# Fitting a Minibinder to the Helical Face of a DUF2470 Protein

A glutamate stands out from one helix of our target, a negative charge amid a strip of valines and alanines. The target is a DUF2470 domain-containing protein from the Terrabacteria group, and its designed partner is a 67-residue minibinder.

Target sequence: MTDPLDDDARRAILRHMNGDHGTDNLVIVRANGAATAVAATMTEIDAIAGVWIAQLDDGAEEQVIVPWSTPLTDRRSARVQIVEVHAAAQARLTEPS

Starting binder: SESERAYRALEADMEAFAREAEARGVRLSDVSISELANFLISLQKKYPGLDVRKAFRRTFERLLAAQ

Backbone model:
Amino acid sequence: MTDPLDDDARRAILRHMNGDHGTDNLVIVRANGAATAVAATMTEIDAIAGVWIAQLDDGAEEQVIVPWSTPLTDRRSARVQIVEVHAAAQARLTEPS
Amino acid sequence: SESERAYRALEADMEAFAREAEARGVRLSDVSISELANFLISLQKKYPGLDVRKAFRRTFERLLAAQ
């Protein structure tokens, strides 16, 4: 089994997610339990899951943990699985019913 | 088989997406998370009977490695 992520890869992923496109984080947390979130930051990533902190509309914070569908093996797999999480989140938020 | 043909078409769509980005001077690694997510959603709609998420993981990891 290859080493999942080193610290440089972890920091690069977090910087990318928290950069200019903060709405990606918001979509993810809203679909994963923090429906009233008005902002979100990705705070941790490892081979098992991504972790976000959501800021709710009442001023509270909520931790949101989203497990990956398969364990991460490197930075490329992290990018692909973050896309999968985003797509699932977007689909859930726009799902009729 | 029809399933094999469908998976080849799915892979071809993903390869075409990567070629279109490259033709516009955009590395696949620089395409935004939301744009890739929208593409994945469109693939799931186009190929509802396939395991699109698994195919996406395999193919896009390969395409990213080739950049």
């Amino acid at each position: 089994m290859t080493d999942p992520l080193d610290d440089d890869a972890r920091r690069a992923i977090l910087r990318h997610m928290n950069g200019d496109h903060g709405t990606d984080n918001l979509v993810i947390v809203r679909a994963n339990g923090a429906a009233t979130a008005v902002a979100a930051t990705m705070t941790e990533i490892d081979a098992i899951a991504g972790v976000w902190i959501a800021q709710l509309d009442d001023g509270a914070e909520e931790q949101v943990i989203v497990p990956w569908s398969t364990p991460l093996t490197d930075r490329r797999s992290a990018r692909v699985q973050i896309v999968e999480v985003h797509a699932a989140a977007q689909a859930r938020l726009t799902e009729p019913s | 088989s029809e399933s094999e043909r469908a998976y080849r078409a799915l892979e071809a769509d993903m390869e075409a997406f990567a070629r279109e980005a490259e033709a516009r001077g955009v590395r696949l690694s620089d395409v935004s998370i939301s744009e890739l997510a929208n593409f994945l959603i469109s693939l799931q709609k186009k190929y509802p009977g396939l395991d699109v998420r698994k195919a996406f993981r395999r193919t896009f990891e390969r395409l990213l490695a080739a950049q």

That glutamate is the target's Glu84, which forms salt bridges with Arg53 and Arg57 on the binder's third helix. This helix covers the target from Arg76 to Glu84, while the second helix lies along Ile82 to Gln90. Every structure and binding effect described here is predicted by computation, and none is measured. Each round makes one replacement in the working design, the best binder so far.

## 1. Aspartate in place of Ile33

The binder's Ile33 rests against the target's Ile82, Val83 and His86, so what happens with aspartate there? Computed binding goes down, and isoleucine stays. The variant has no reliable placement on the target, but burying a charge against this largely nonpolar patch is probably costly.

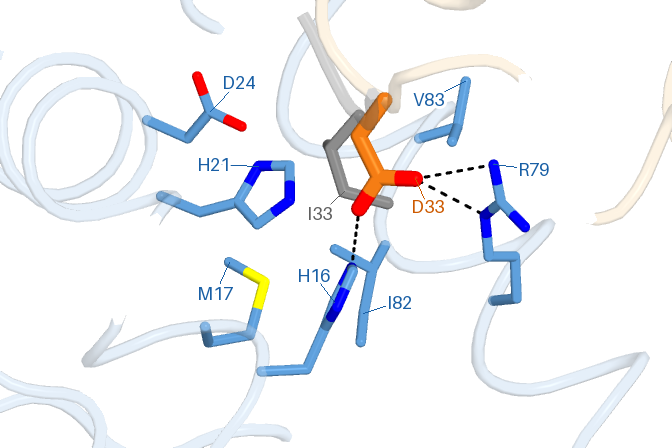
Aspartate (orange) in place of Ile33 (gray), with target residues including Met17, Asp24, Ile82 and Val83 in blue. Here and below, any dashes link polar atoms that lie close in one sampled model; the text follows the consensus of the predictions, so the two can differ.

## 2. Methionine in place of Gln44

Gln44, on the binder's second helix, makes no lasting contact with the target. Does nonpolar methionine change anything? Predicted affinity holds about level, and the replacement is not kept. Methionine finds no steady partner on the target either.

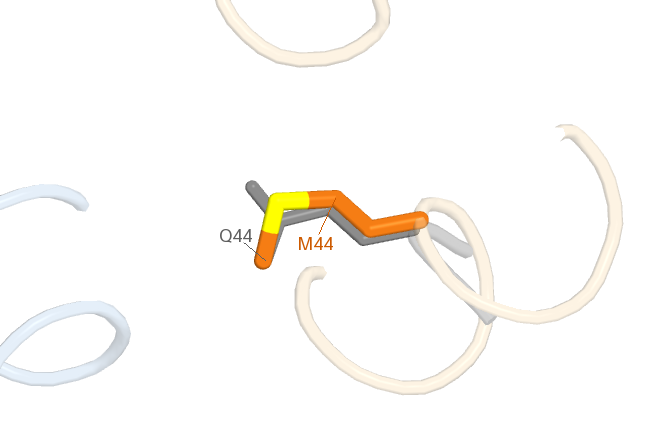
Methionine in place of Gln44, with no target residue near enough to draw.

## 3. Arginine in place of Ala16

What about a long, charged arginine for Ala16, which sits off the interface in the binder's first helix? The variant performs about the same in silico, so alanine remains. Its modelled position is uncertain, which leaves us no contacts to interpret.

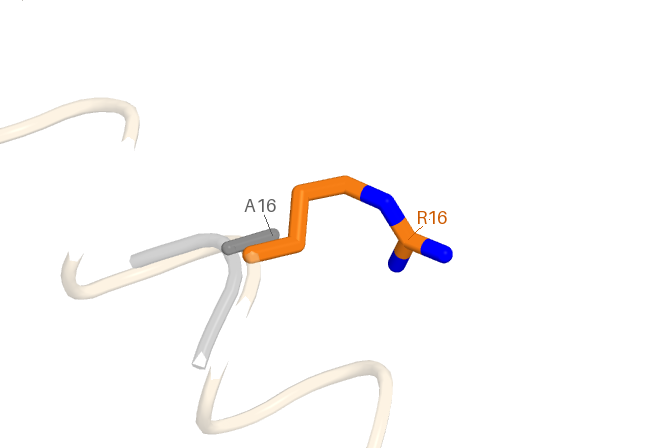
Arginine in place of Ala16, with no target residue in range.

## 4. Glutamine in place of Glu61

On the third helix, the binder's Glu61 leans on the target's Ser77 and Val80. Can glutamine, similar in shape but neutral, stand in? Predicted affinity decreases, and we keep glutamate. No dependable complex emerges. The charge may matter, although Glu61 has no salt bridge to the target that would explain why.

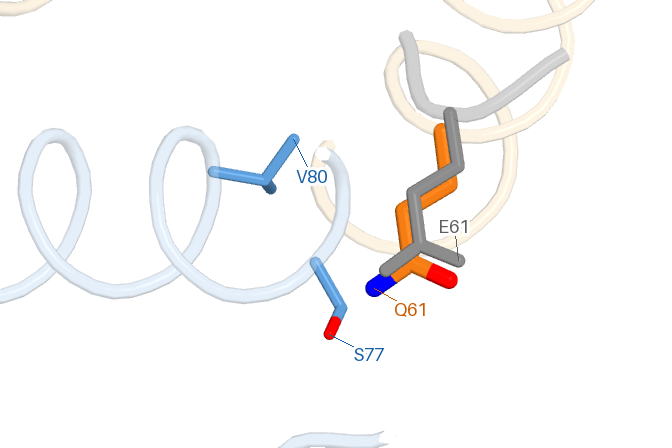
Glutamine in place of Glu61, beside the target's Ser77 and Val80.

## 5. Leucine in place of Arg57

The binder's Arg57 pairs with the target's Glu84, lies against Val80 and Gln81, and hydrogen-bonds to Ser69. How does leucine fare here? It is computed to be unfavorable and is dropped. Its contacts are unresolved, but a pure hydrocarbon can form neither salt bridge nor hydrogen bond, a likely source of the loss.

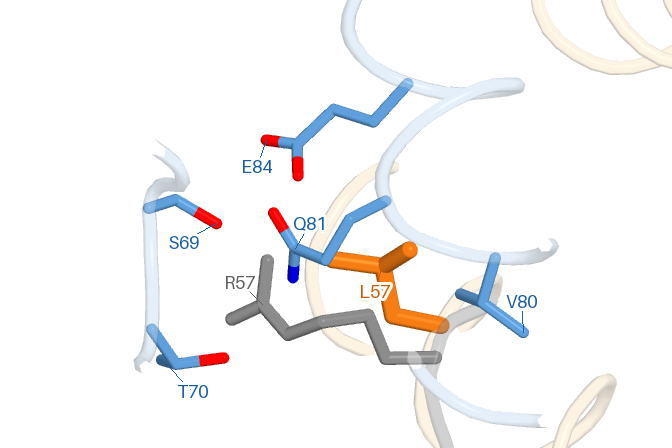
Leucine in place of Arg57, near the target's Ser69, Val80, Gln81 and Glu84.

## 6. Tryptophan in place of Leu36

Leu36, on the binder's second helix, touches the target's Val83. What does the much larger tryptophan do? It underperforms in silico, so leucine stays. The binder settles into no clear position, perhaps because the double ring crowds the space between the helices.

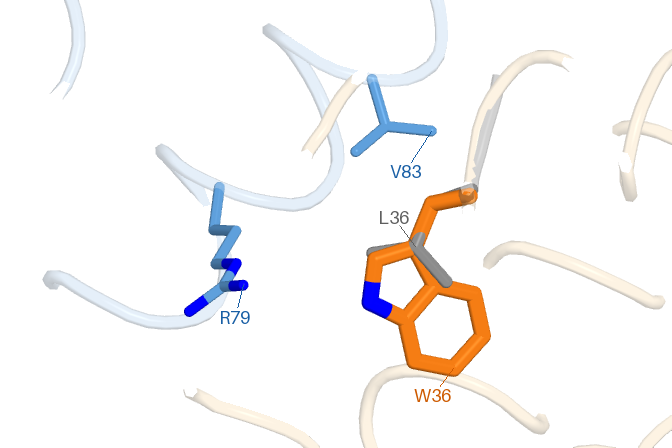
Tryptophan in place of Leu36, with the target's Arg79 and Val83.

## 7. Asparagine in place of Arg57

Return to the binder's Arg57 and its salt bridge with the target's Glu84. Would polar asparagine serve? This replacement is expected to reduce affinity, and arginine is retained. There is no trustworthy pose, but asparagine and leucine are both shorter and uncharged, which suggests that the position needs reach, positive charge or both.

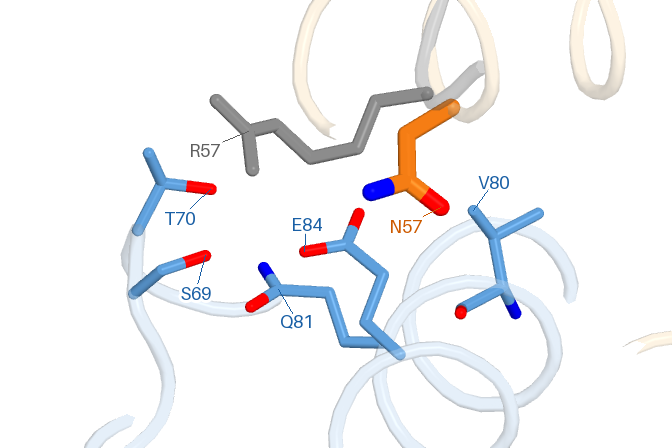
Asparagine in place of Arg57, overlaid on the earlier design's pose near the target's Ser69, Gln81 and Glu84.

## 8. Isoleucine in place of Leu40

The binder's Leu40 meets the target's Glu84 and Ala87. Does its isomer, isoleucine, behave any differently? Computed binding goes down, and leucine keeps its place. The new contacts cannot be read reliably. Isoleucine branches next to the backbone, which may suit both the second helix and the local packing less well.

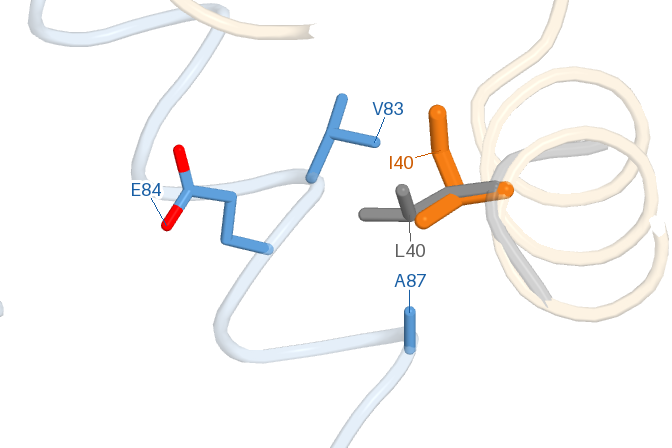
Isoleucine in place of Leu40, superimposed on the earlier design's pose by the target's Val83, Glu84 and Ala87.

## 9. Methionine in place of Phe60

Phe60, on the binder's third helix, only grazes the target's Val80. What follows from trading its ring for methionine? Predicted affinity increases sharply, and this becomes the working design.

Met60 nestles against Val80, while the binder's Arg57 loses its hydrogen bond to the target's Ser69. A flexible, unbranched chain can probably mold itself to the valine in a way that the rigid ring cannot.

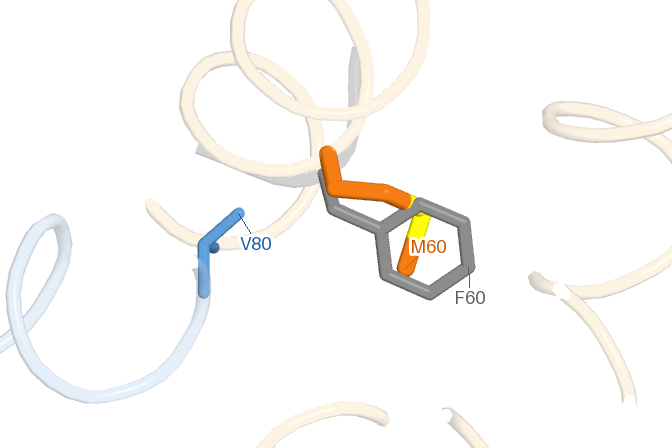
Methionine in place of Phe60, next to the target's Val80.

## 10. Glutamine in place of Glu61

With Met60 next door, the binder's Glu61 still touches the target's Ser77 and Val80. How does glutamine do in this setting? Computed binding goes down steeply, so glutamate stays. Again the complex is poorly defined, and a loss in both settings strengthens the inference that the charge contributes.

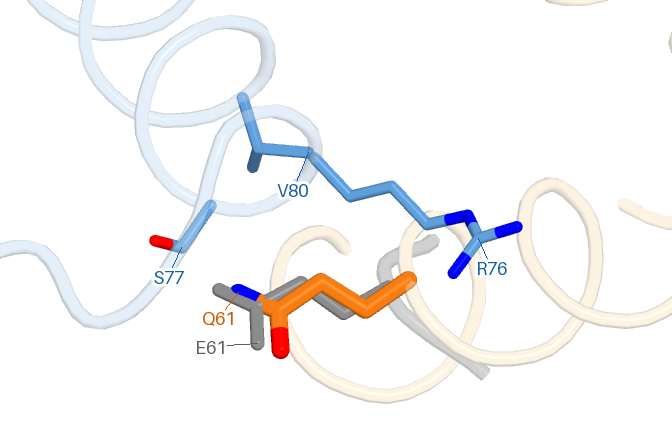
Glutamine in place of Glu61, near the target's Arg76, Ser77 and Val80.

## 11. Leucine in place of Met60

Can leucine, also hydrophobic and similar in size, take over from the binder's Met60 against the target's Val80? It is computed to be strongly unfavorable, and methionine remains. No firm pose is available, but with both phenylalanine and leucine trailing, methionine's slender shape seems to count beyond hydrophobicity alone.

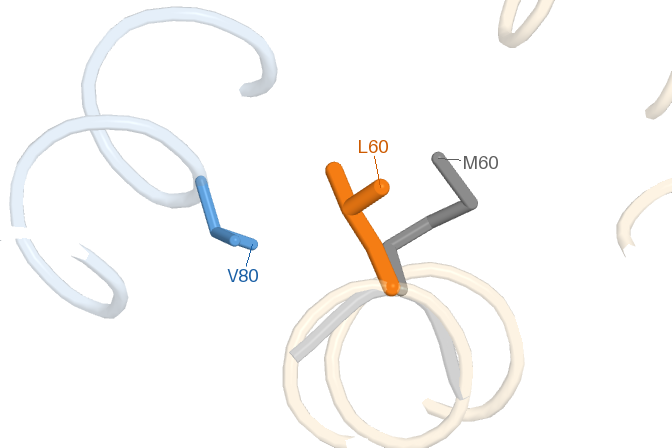
Leucine in place of Met60, facing the target's Val80.

## 12. Isoleucine in place of Leu64

Near the end of the third helix, the binder's Leu64 lies against the target's Arg76. What comes of isoleucine here? Predicted affinity decreases greatly, and we keep leucine. The docking is uncertain, though moving the branch toward the backbone could disturb the helix or its fit against the arginine.

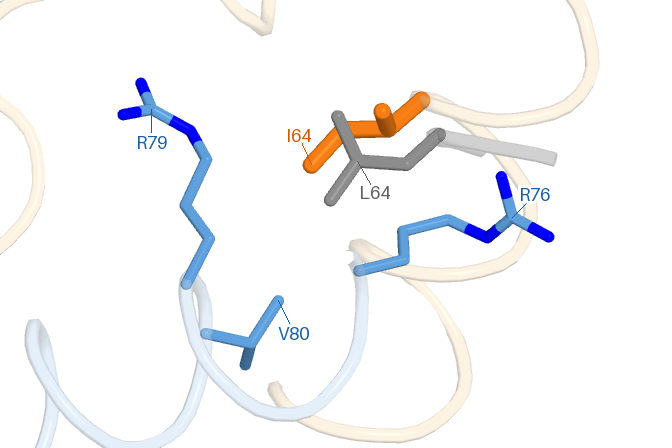
Isoleucine in place of Leu64, with the target's Arg76, Arg79 and Val80.

## 13. Phenylalanine in place of Leu64

And if the same leucine, beside the target's Arg76, becomes phenylalanine? The variant underperforms in silico and is set aside. The ring reaches the target's Arg79 and Val80 as well as Arg76, while the binder's Arg57 regains its bond to Ser69 and leaves Gln81. The extra bulk may shift the helix, so touching more residues need not mean fitting better.

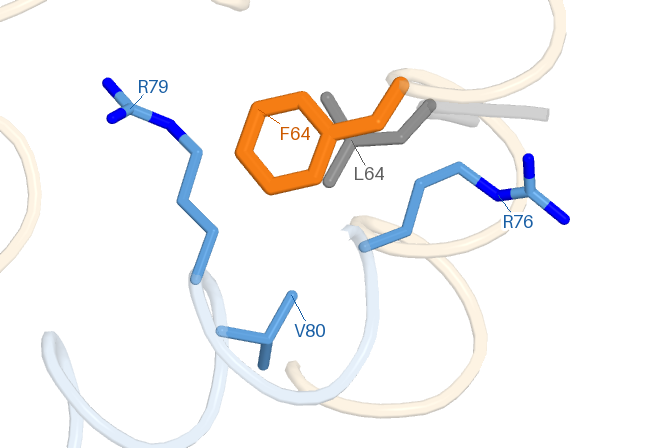
Phenylalanine in place of Leu64, among the target's Arg76, Arg79 and Val80.

## 14. Lysine in place of Ile41

Ile41, on the binder's second helix, covers the target's Ala87 and Gln90. How is lysine received there? It is expected to reduce affinity substantially, so isoleucine stays. No convincing arrangement is found, plausibly because a mobile, charged chain makes a poor cover for alanine's methyl group.

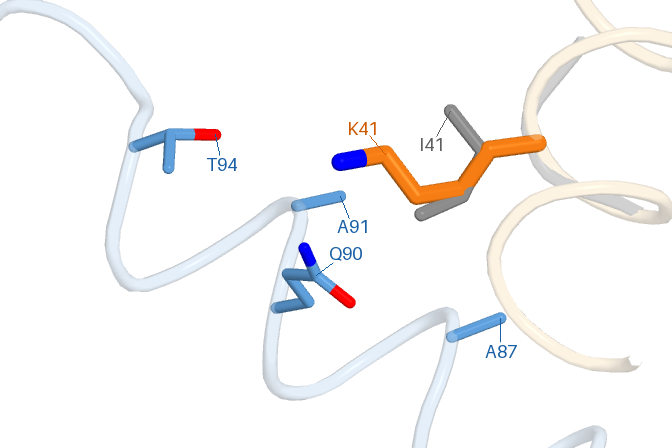
Lysine in place of Ile41, by the target's Ala87, Gln90, Ala91 and Thr94.

## 15. Glutamine in place of Ser1

Does it matter if Ser1, at the binder's tip and without steady target contact, becomes glutamine? Computed binding goes down, and serine is retained. Glutamine also stays clear of the target. Elsewhere, the binder's Ile33 picks up the target's His16 and its Arg57 bonds to Ser69, but these gains do not explain the decline.

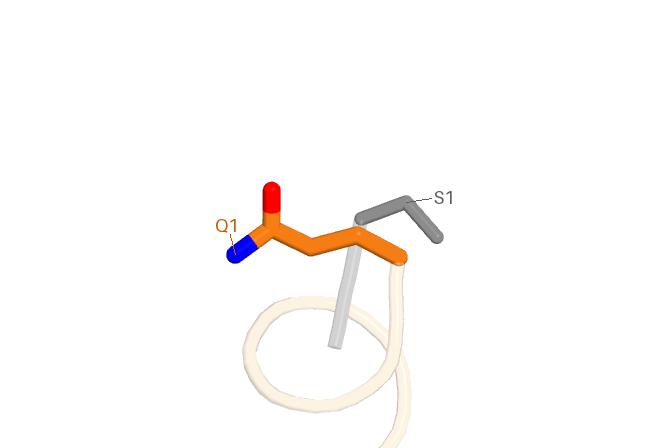
Glutamine in place of Ser1, with no target residue close enough to show.

## 16. Methionine in place of Gln44

The binder's Gln44 still lacks a stable target contact. What does methionine do there now that Met60 is present? It far outperforms the working design in silico and is carried forward.

Met44 has no steady hold on the target itself, but the binder's Arg53 now presses against Glu84 in addition to forming its salt bridge. The effect may be indirect, through packing within the binder, though the contacts leave its size unexplained. This same replacement makes little difference alongside Phe60, so its predicted value depends on the surrounding sequence.

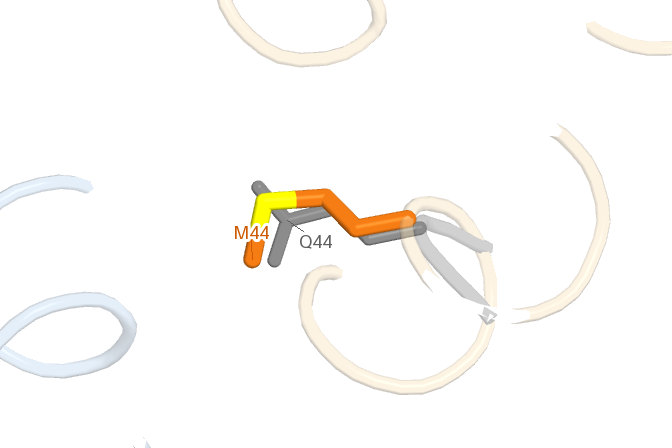
Methionine in place of Gln44, with no target residue within drawing distance.

## 17. Serine in place of Asp51

Asp51 sits in the loop between the binder's second and third helices, with no persistent target contact. What would serine do? Predicted affinity decreases markedly, and aspartate stays. Serine does not engage the target either, so the contacts offer no explanation. Aspartate might help stabilize the start of the third helix.

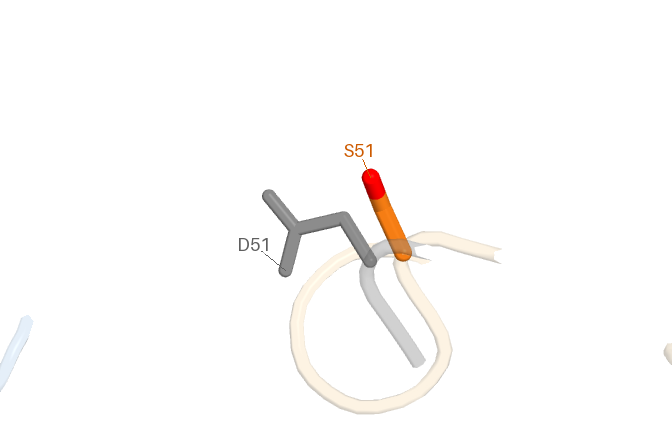
Serine in place of Asp51, with no target residue nearby to draw.

## 18. Alanine in place of Glu61

How does small, helix-friendly alanine compare with the binder's Glu61 against the target's Ser77 and Val80? It is computed to be highly unfavorable and is not adopted. Its placement is unreliable. Like glutamine, alanine removes a charge that may steady the binder or attract the target's nearby Arg76, and it also gives up packing surface.

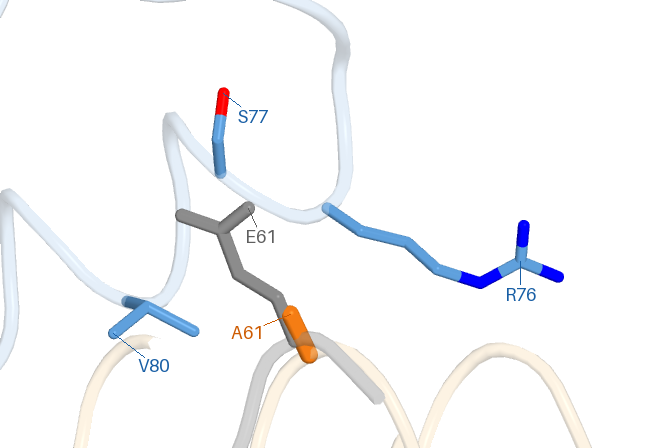
Alanine in place of Glu61, alongside the target's Arg76, Ser77 and Val80.

## What this target wants from a binder

The best design overall carries methionine in place of both Phe60 and Gln44. It far outperforms the starting binder in silico, and its interface is predicted with confidence.

Final binder: SESERAYRALEADMEAFAREAEARGVRLSDVSISELANFLISLMKKYPGLDVRKAFRRTMERLLAAQ

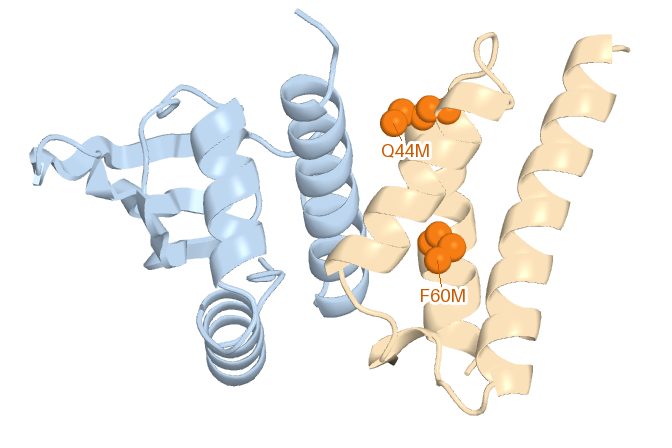
The final complex, with the target pale blue, the binder pale orange and the replacements Met44 and Met60 as orange spheres.

The predictions favor closely fitted hydrophobic side chains along the binder's second helix: Ile33 against the target's Ile82, Val83 and His86, Leu36 on Val83, and Leu40 and Ile41 around Ala87. On the third helix, they favor flexible methionine at 60 against the target's Val80, long, positive arginine at 57 for Glu84, glutamate at 61 beside Ser77, and leucine at 64 against Arg76. With Met60 present, they also favor methionine at 44.

Other modelled contacts persist without being tested. The backbone of the binder's Ser29 and Val31 hydrogen-bonds to the target's Arg79, its Asn38 bonds to Gln90, its Arg53 pairs with Glu84, and its Phe56 covers Val80 and Val83.

The predictions argue against aspartate or lysine in the hydrophobic positions 33 and 41 respectively, aromatic rings at 36, 60 and 64, and removing the charge at 57 or 61. Even conservative swaps, such as isoleucine at 40 or 64 and leucine at 60, lower computed binding. Positions without steady target contact deserve care too, since the predictions favor keeping the binder's Ser1 and Asp51.